# Mutational analysis of a minibinder against a DNA gyrase inhibitor

The starting design was a 90-residue minibinder that laid its first helix, its second strand and several loops against the strands and loops of a DNA gyrase inhibitor from Enterobacterales. All structures and outcomes described here were predicted rather than measured, and real binding may differ.

Target sequence: MKTSIVERPAQHWVGYRLQGPWQETVPQGFAQLKDWVARHALQGEWMAIYYGNPQVVPPQELSVETVLTVPADFALAVGEGIQHGTLAGGHYFHTCTEVQNNDFFSAWNAFFAQLQQRSDWQVDDRPCYEHYLSDGSQSGNWLLNMYIPVRPV

Starting binder sequence: SNAGKTLAEQMDDLVDEAEENGESLEELKEKLAELLRQQPDLPSPLYLKVKERPGPDGSIRYDYFLSTEIDENDPEYNEDYGWEVIEVRR

On the binder's helix, Asp12, Val15, Asp16 and Glu19 surrounded target Lys2, while the Leu7 backbone hydrogen-bonded to target Glu98. Binder residues 64–66 lay against target His94, Cys96, Leu133 and Asn145. Further along the binder, Thr68 and Glu69 engaged target Glu45, and residues 74–76 met target Arg8 and Pro9. Each trial was compared with the parent sequence, the best design up to that point.

## Trial 1: V15Q and D74W

Together, V15Q and D74W reduced predicted binding. Val15 had rested against target Lys2, and Asp74 had formed a salt bridge with target Arg8, which tryptophan cannot do. The variant could not be placed reliably, so neither mutation could be singled out.

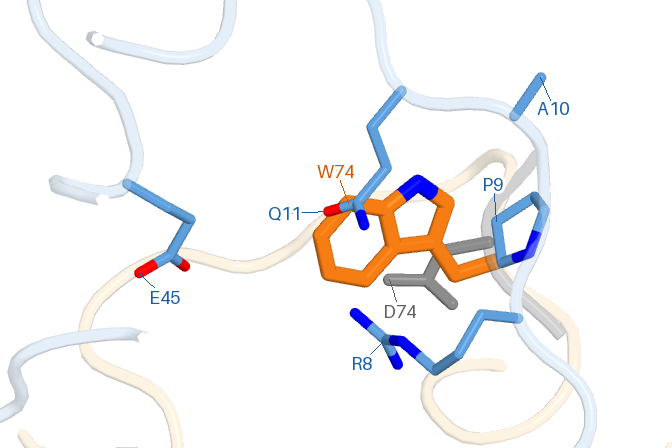
D74W beside target Arg8, Pro9 and Glu45, with the old side chain gray, the new one orange and target residues blue. Only one of the repeated predictions is pictured each time, with dashes for its possible hydrogen bonds; the text counts only contacts that most of the models share.

## Trial 2: E69S

E69S was predicted to be neutral. Serine gave up the glutamate's packing against target Gln43, Gly44 and Glu45, but kept the backbone hydrogen bond to Glu45 and added a side-chain one, which may have compensated. The mutation was not retained.

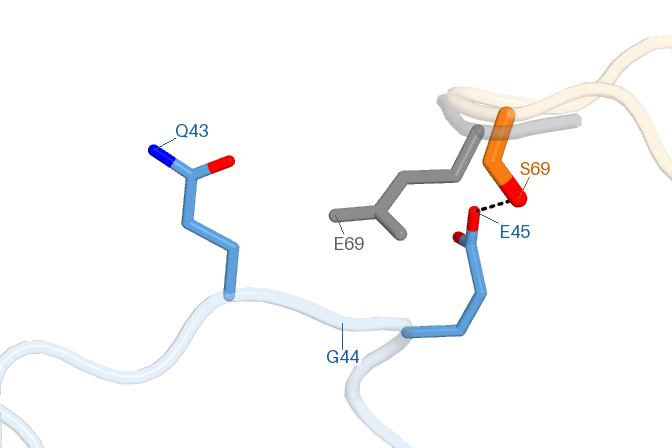
E69S with target Gln43, Gly44 and Glu45.

## Trial 3: F65Q and E76Q

Predicted binding improved with F65Q and E76Q, and both entered the parent sequence. Gln65 stayed against target His94 and exchanged contact with target Asn145 for a hydrogen bond to target Tyr147. Where Glu76 had leaned on target Arg8, Gln76 hydrogen-bonded to it and touched target Val6. Either amide may have contributed.

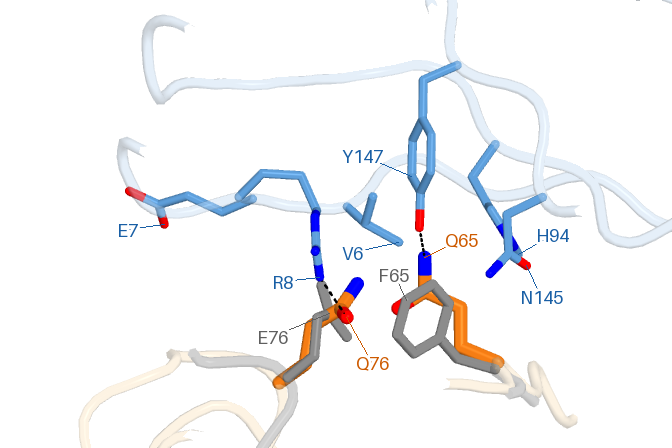
F65Q and E76Q among target Val6, Arg8, His94, Asn145 and Tyr147.

## Trial 4: T6S and Q76Y

The pairing of T6S with Q76Y was predicted to be deleterious. Ser6 kept contact with target Glu98 but not Gln100. Tyr76 spread over target residues 7–9, hydrogen-bonding to the Glu7 backbone instead of Arg8, and binder Gln65 left target His94 and Tyr147. The larger ring may have shifted the binder's strand.

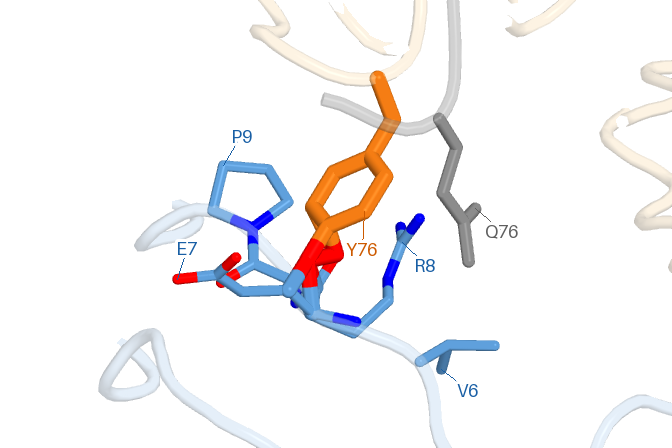
Q76Y alongside target Val6, Glu7, Arg8 and Pro9.

## Trial 5: V15W

V15W alone reduced predicted binding. Tryptophan lay against target Lys2 as valine had, and new contacts appeared elsewhere, so the contacts did not explain the decline.

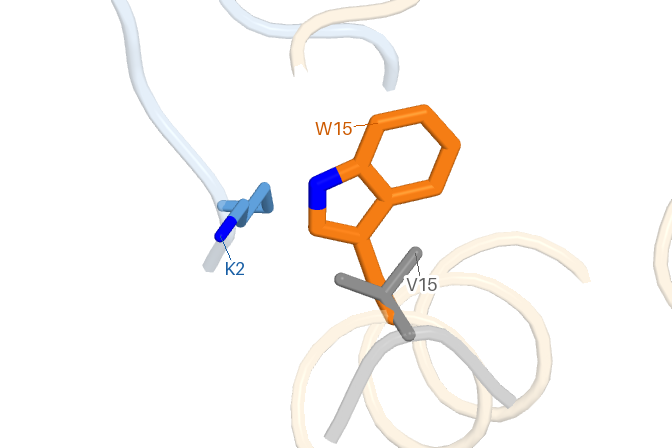
V15W next to target Lys2.

## Trial 6: Q76E and V88I

Q76E and V88I left predicted binding unchanged and were not kept. Glu76 traded target Val6 and Arg8 for a hydrogen bond to the backbone of target Glu7, whose nearby negative charge may have offset any benefit. Position 88, in the binder's third strand, made no consistent target contact with either side chain.

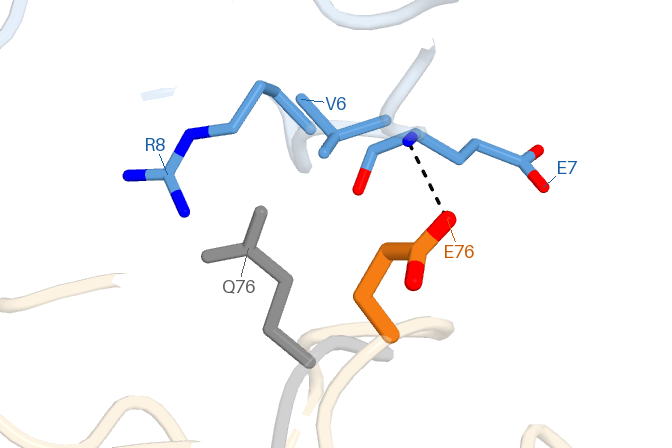
Q76E with target Val6, Glu7 and Arg8.

## Trial 7: A8T

A8T was predicted to be beneficial and joined the parent sequence. Alanine had touched only target Thr97, whereas threonine reached from the helix across target Cys96, Thr97 and Glu98, bonding to Glu98 through both backbone and side chain. A small residue offering a hydroxyl and a methyl group apparently suited this strand, although binder Gln65 lost its bond to target Tyr147.

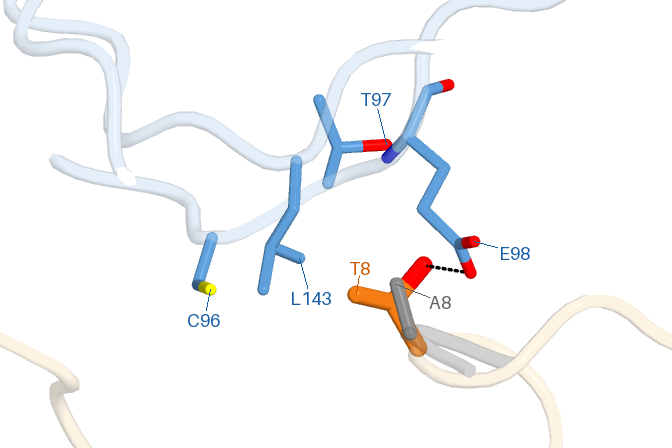
A8T facing target Cys96, Thr97, Glu98 and Leu143.

## Trial 8: V15G and Q76Y

V15G combined with Q76Y was predicted to be damaging. Glycine scarcely reached target Lys2, and Tyr76 lay on target Glu7 and Arg8 rather than Val6. Binder Thr8 also lost its side-chain bond to target Glu98. Glycine's low helix propensity and tyrosine's bulk were both plausible causes.

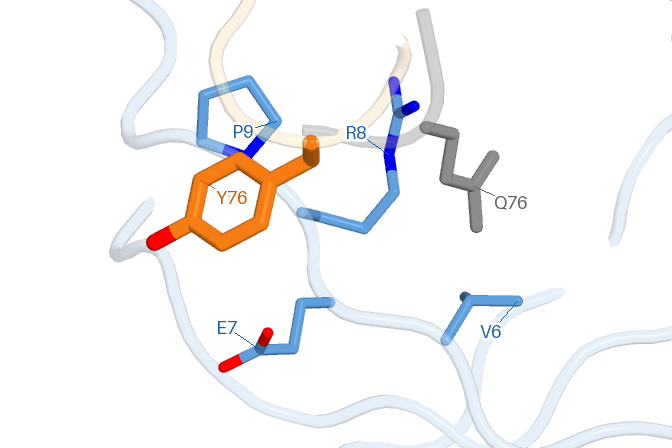
Q76Y near target Val6, Glu7, Arg8 and Pro9.

## Trial 9: T6S and D12E

Predicted binding was reduced by T6S and D12E. Ser6 still hydrogen-bonded to target Glu98 but no longer packed there. Glu12 preserved the bond to the target Lys2 backbone and reached target Met1. Lys2, however, exchanged binder Val15 and Asp16 for binder Tyr62 and Asp63 and lay near the binder's positive Arg53, possibly a less favorable arrangement.

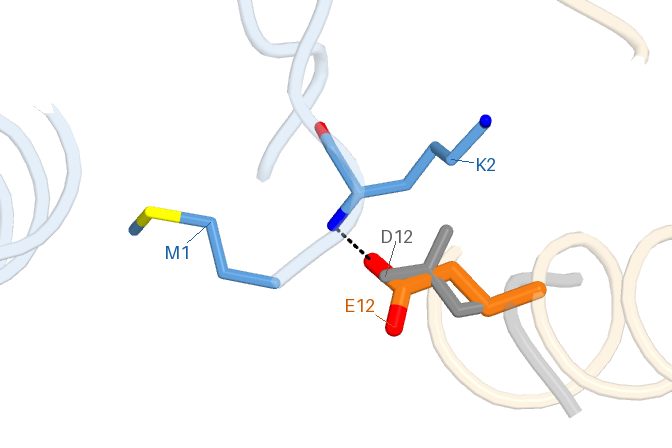
D12E beside target Met1 and Lys2.

## Trial 10: T6S

On its own, T6S was predicted to be tolerated, though it was not adopted. Serine remained against target Glu98, while the side-chain hydrogen bonds from binder positions 6 and 8 disappeared. This suggested that Q76Y and D12E had mattered more in the earlier pairings with T6S.

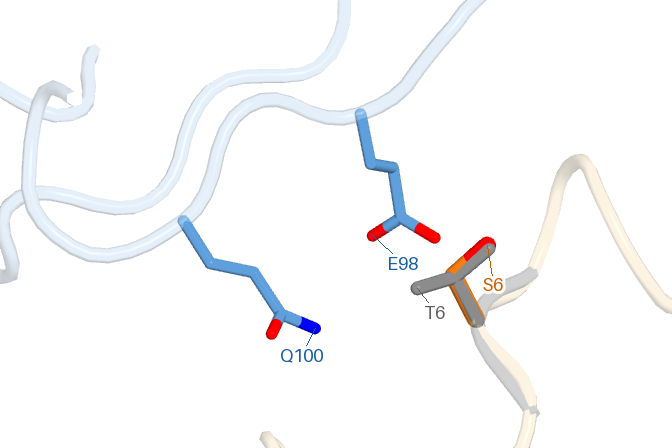
T6S with target Glu98 and Gln100.

## Trial 11: E19W

E19W greatly reduced predicted binding. Glutamate had formed a salt bridge with target Lys2, whereas tryptophan found no lasting partner, and binder Thr8 lost its side-chain bond to target Glu98. Charge pairing probably helped to seat the helix.

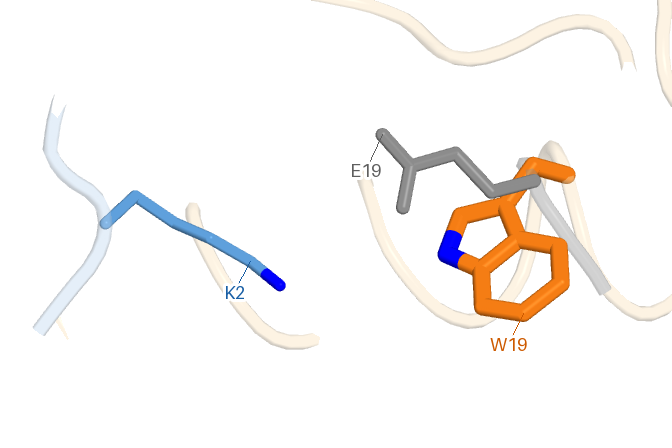
E19W and target Lys2.

## Trial 12: L42F

With L42F, predicted binding was unchanged, and leucine was retained. The ring maintained this loop's contact with target Leu143 and added target Ser134, but binder Thr6 and Thr8 lost their hydrogen bonds to target Glu98. These effects may have cancelled.

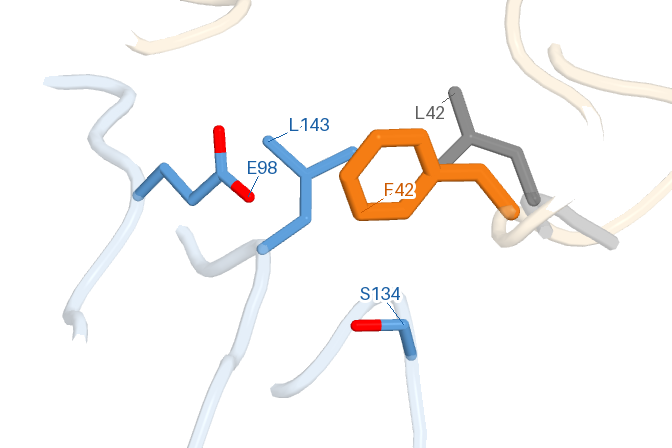
L42F with target Glu98, Ser134 and Leu143.

## Trial 13: D63T and T68Y

D63T and T68Y were jointly predicted to be neutral and were not carried forward. The binder adopted a different pose, in which residue 68 left target Glu45 and Leu133 to hydrogen-bond with target Ile5, Glu7 and His91. Residue 63 left target Ser4 and only grazed target Arg8 and Pro9. The result therefore said little about the original arrangement.

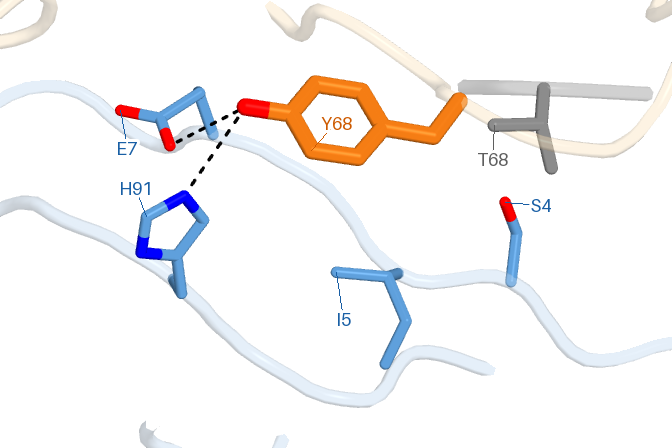
T68Y with target Ile5, Glu7 and His91, the old binder superimposed on the new pose.

## Trial 14: D63Q and Q65F

D63Q and the reversion Q65F were predicted to be tolerated, leaving the parent sequence in place. Gln63 turned a packing contact with target Ser4 into a hydrogen bond, and Phe65 regained target Asn145 alongside His94. Binder Thr6 and Thr8, however, lost their bonds to target Glu98. Glutamine thus seemed dispensable at position 65 in this setting.

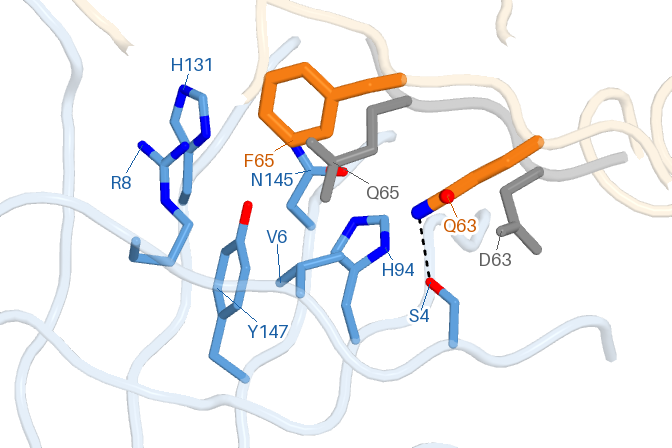
D63Q and Q65F among target Ser4, His94, Asn145 and Tyr147.

## Trial 15: T6Y and P75Y

T6Y with P75Y was predicted to be strongly deleterious. Thr6 had hydrogen-bonded to target Glu98, and Pro75 had rested on target Glu7 and Pro9. No dependable binding geometry emerged, so crowding by either tyrosine and loss of proline's rigidity remained conjectures.

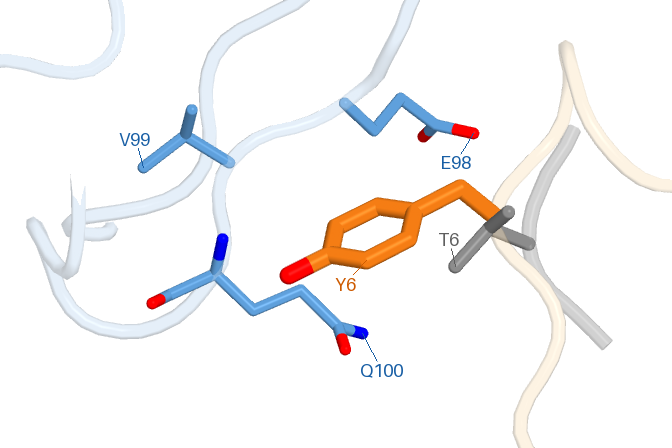
T6Y near target Glu98, Val99 and Gln100, the variant superimposed on the earlier pose.

## Trial 16: T8I and Q76D

T8I and Q76D reduced predicted binding. Isoleucine preserved threonine's packing and backbone bond and reached target Leu143, but had no hydroxyl for target Glu98. Asp76 replaced contact with target Val6 by a salt bridge to target Arg8, while binder Asp12 lost its bond to the target Lys2 backbone. The missing hydrogen bonds may have outweighed the gains.

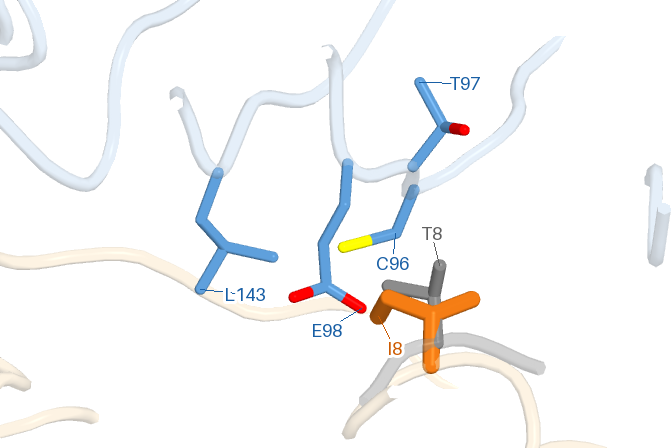
T8I facing target Cys96, Thr97, Glu98 and Leu143.

## Trial 17: Q65S and L66M

Q65S and L66M were predicted to be highly advantageous, and both were kept. Unlike glutamine, Ser65 only brushed target His94. Met66 retained the contact with target Leu133 and the backbone bond to target Asn145, but met target Leu143 instead of Cys96. A flexible hydrophobic chain beside a smaller neighbor may have let the strand settle better, although neither mutation was tested alone.

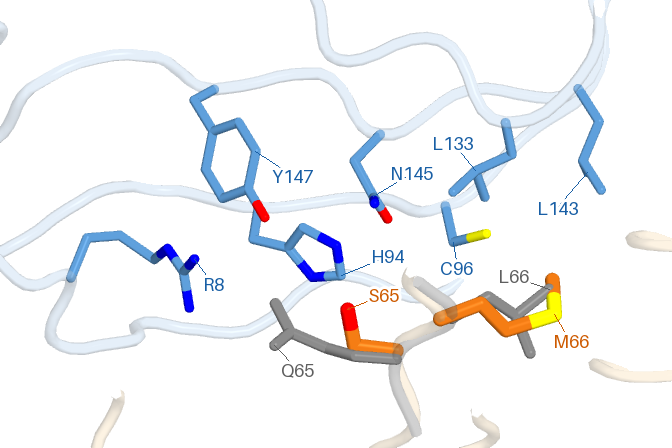
Q65S and L66M among target His94, Cys96, Leu133, Leu143 and Asn145.

## The design carrying A8T, F65S, L66M and E76Q

The best design carried A8T, F65S, L66M and E76Q. Its interface was modelled with confidence, and its predicted binding was greatly improved over the start.

Final binder sequence: SNAGKTLTEQMDDLVDEAEENGESLEELKEKLAELLRQQPDLPSPLYLKVKERPGPDGSIRYDYSMSTEIDENDPQYNEDYGWEVIEVRR

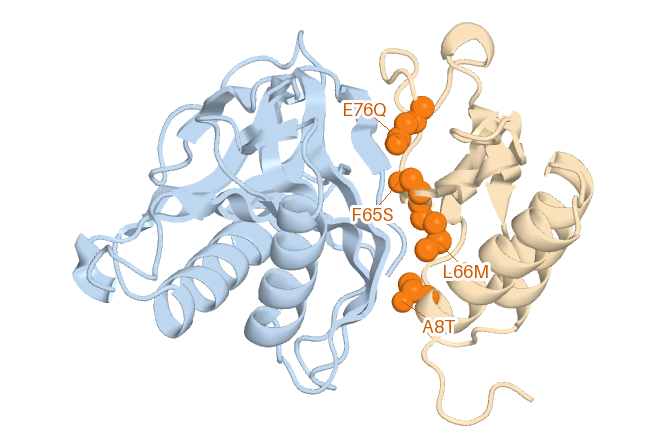
The final complex, with the target pale blue, the binder pale orange and side chains differing from the start as orange spheres.

The predictions favored a binder helix that surrounded target Lys2 with acidic Asp12, Asp16 and Glu19 and a compact Val15, while presenting a small hydroxyl-bearing residue, Thr8, to target Glu98. On the binder's strand, they favored small Ser65 together with hydrophobic Met66 against target Leu133 and Leu143. Polar loop residues completed the interface, with binder Thr68 and Glu69 at target Glu45 and binder Asp74 and Gln76 at target Arg8.

The clearest changes to avoid were tryptophans at binder positions 15 and 19. Aromatic residues at 6 and 74–76, glycine or glutamine at 15, glutamate at 12 and isoleucine at 8 were also suspect, although each reduced predicted binding only as part of a pair and was never tested alone.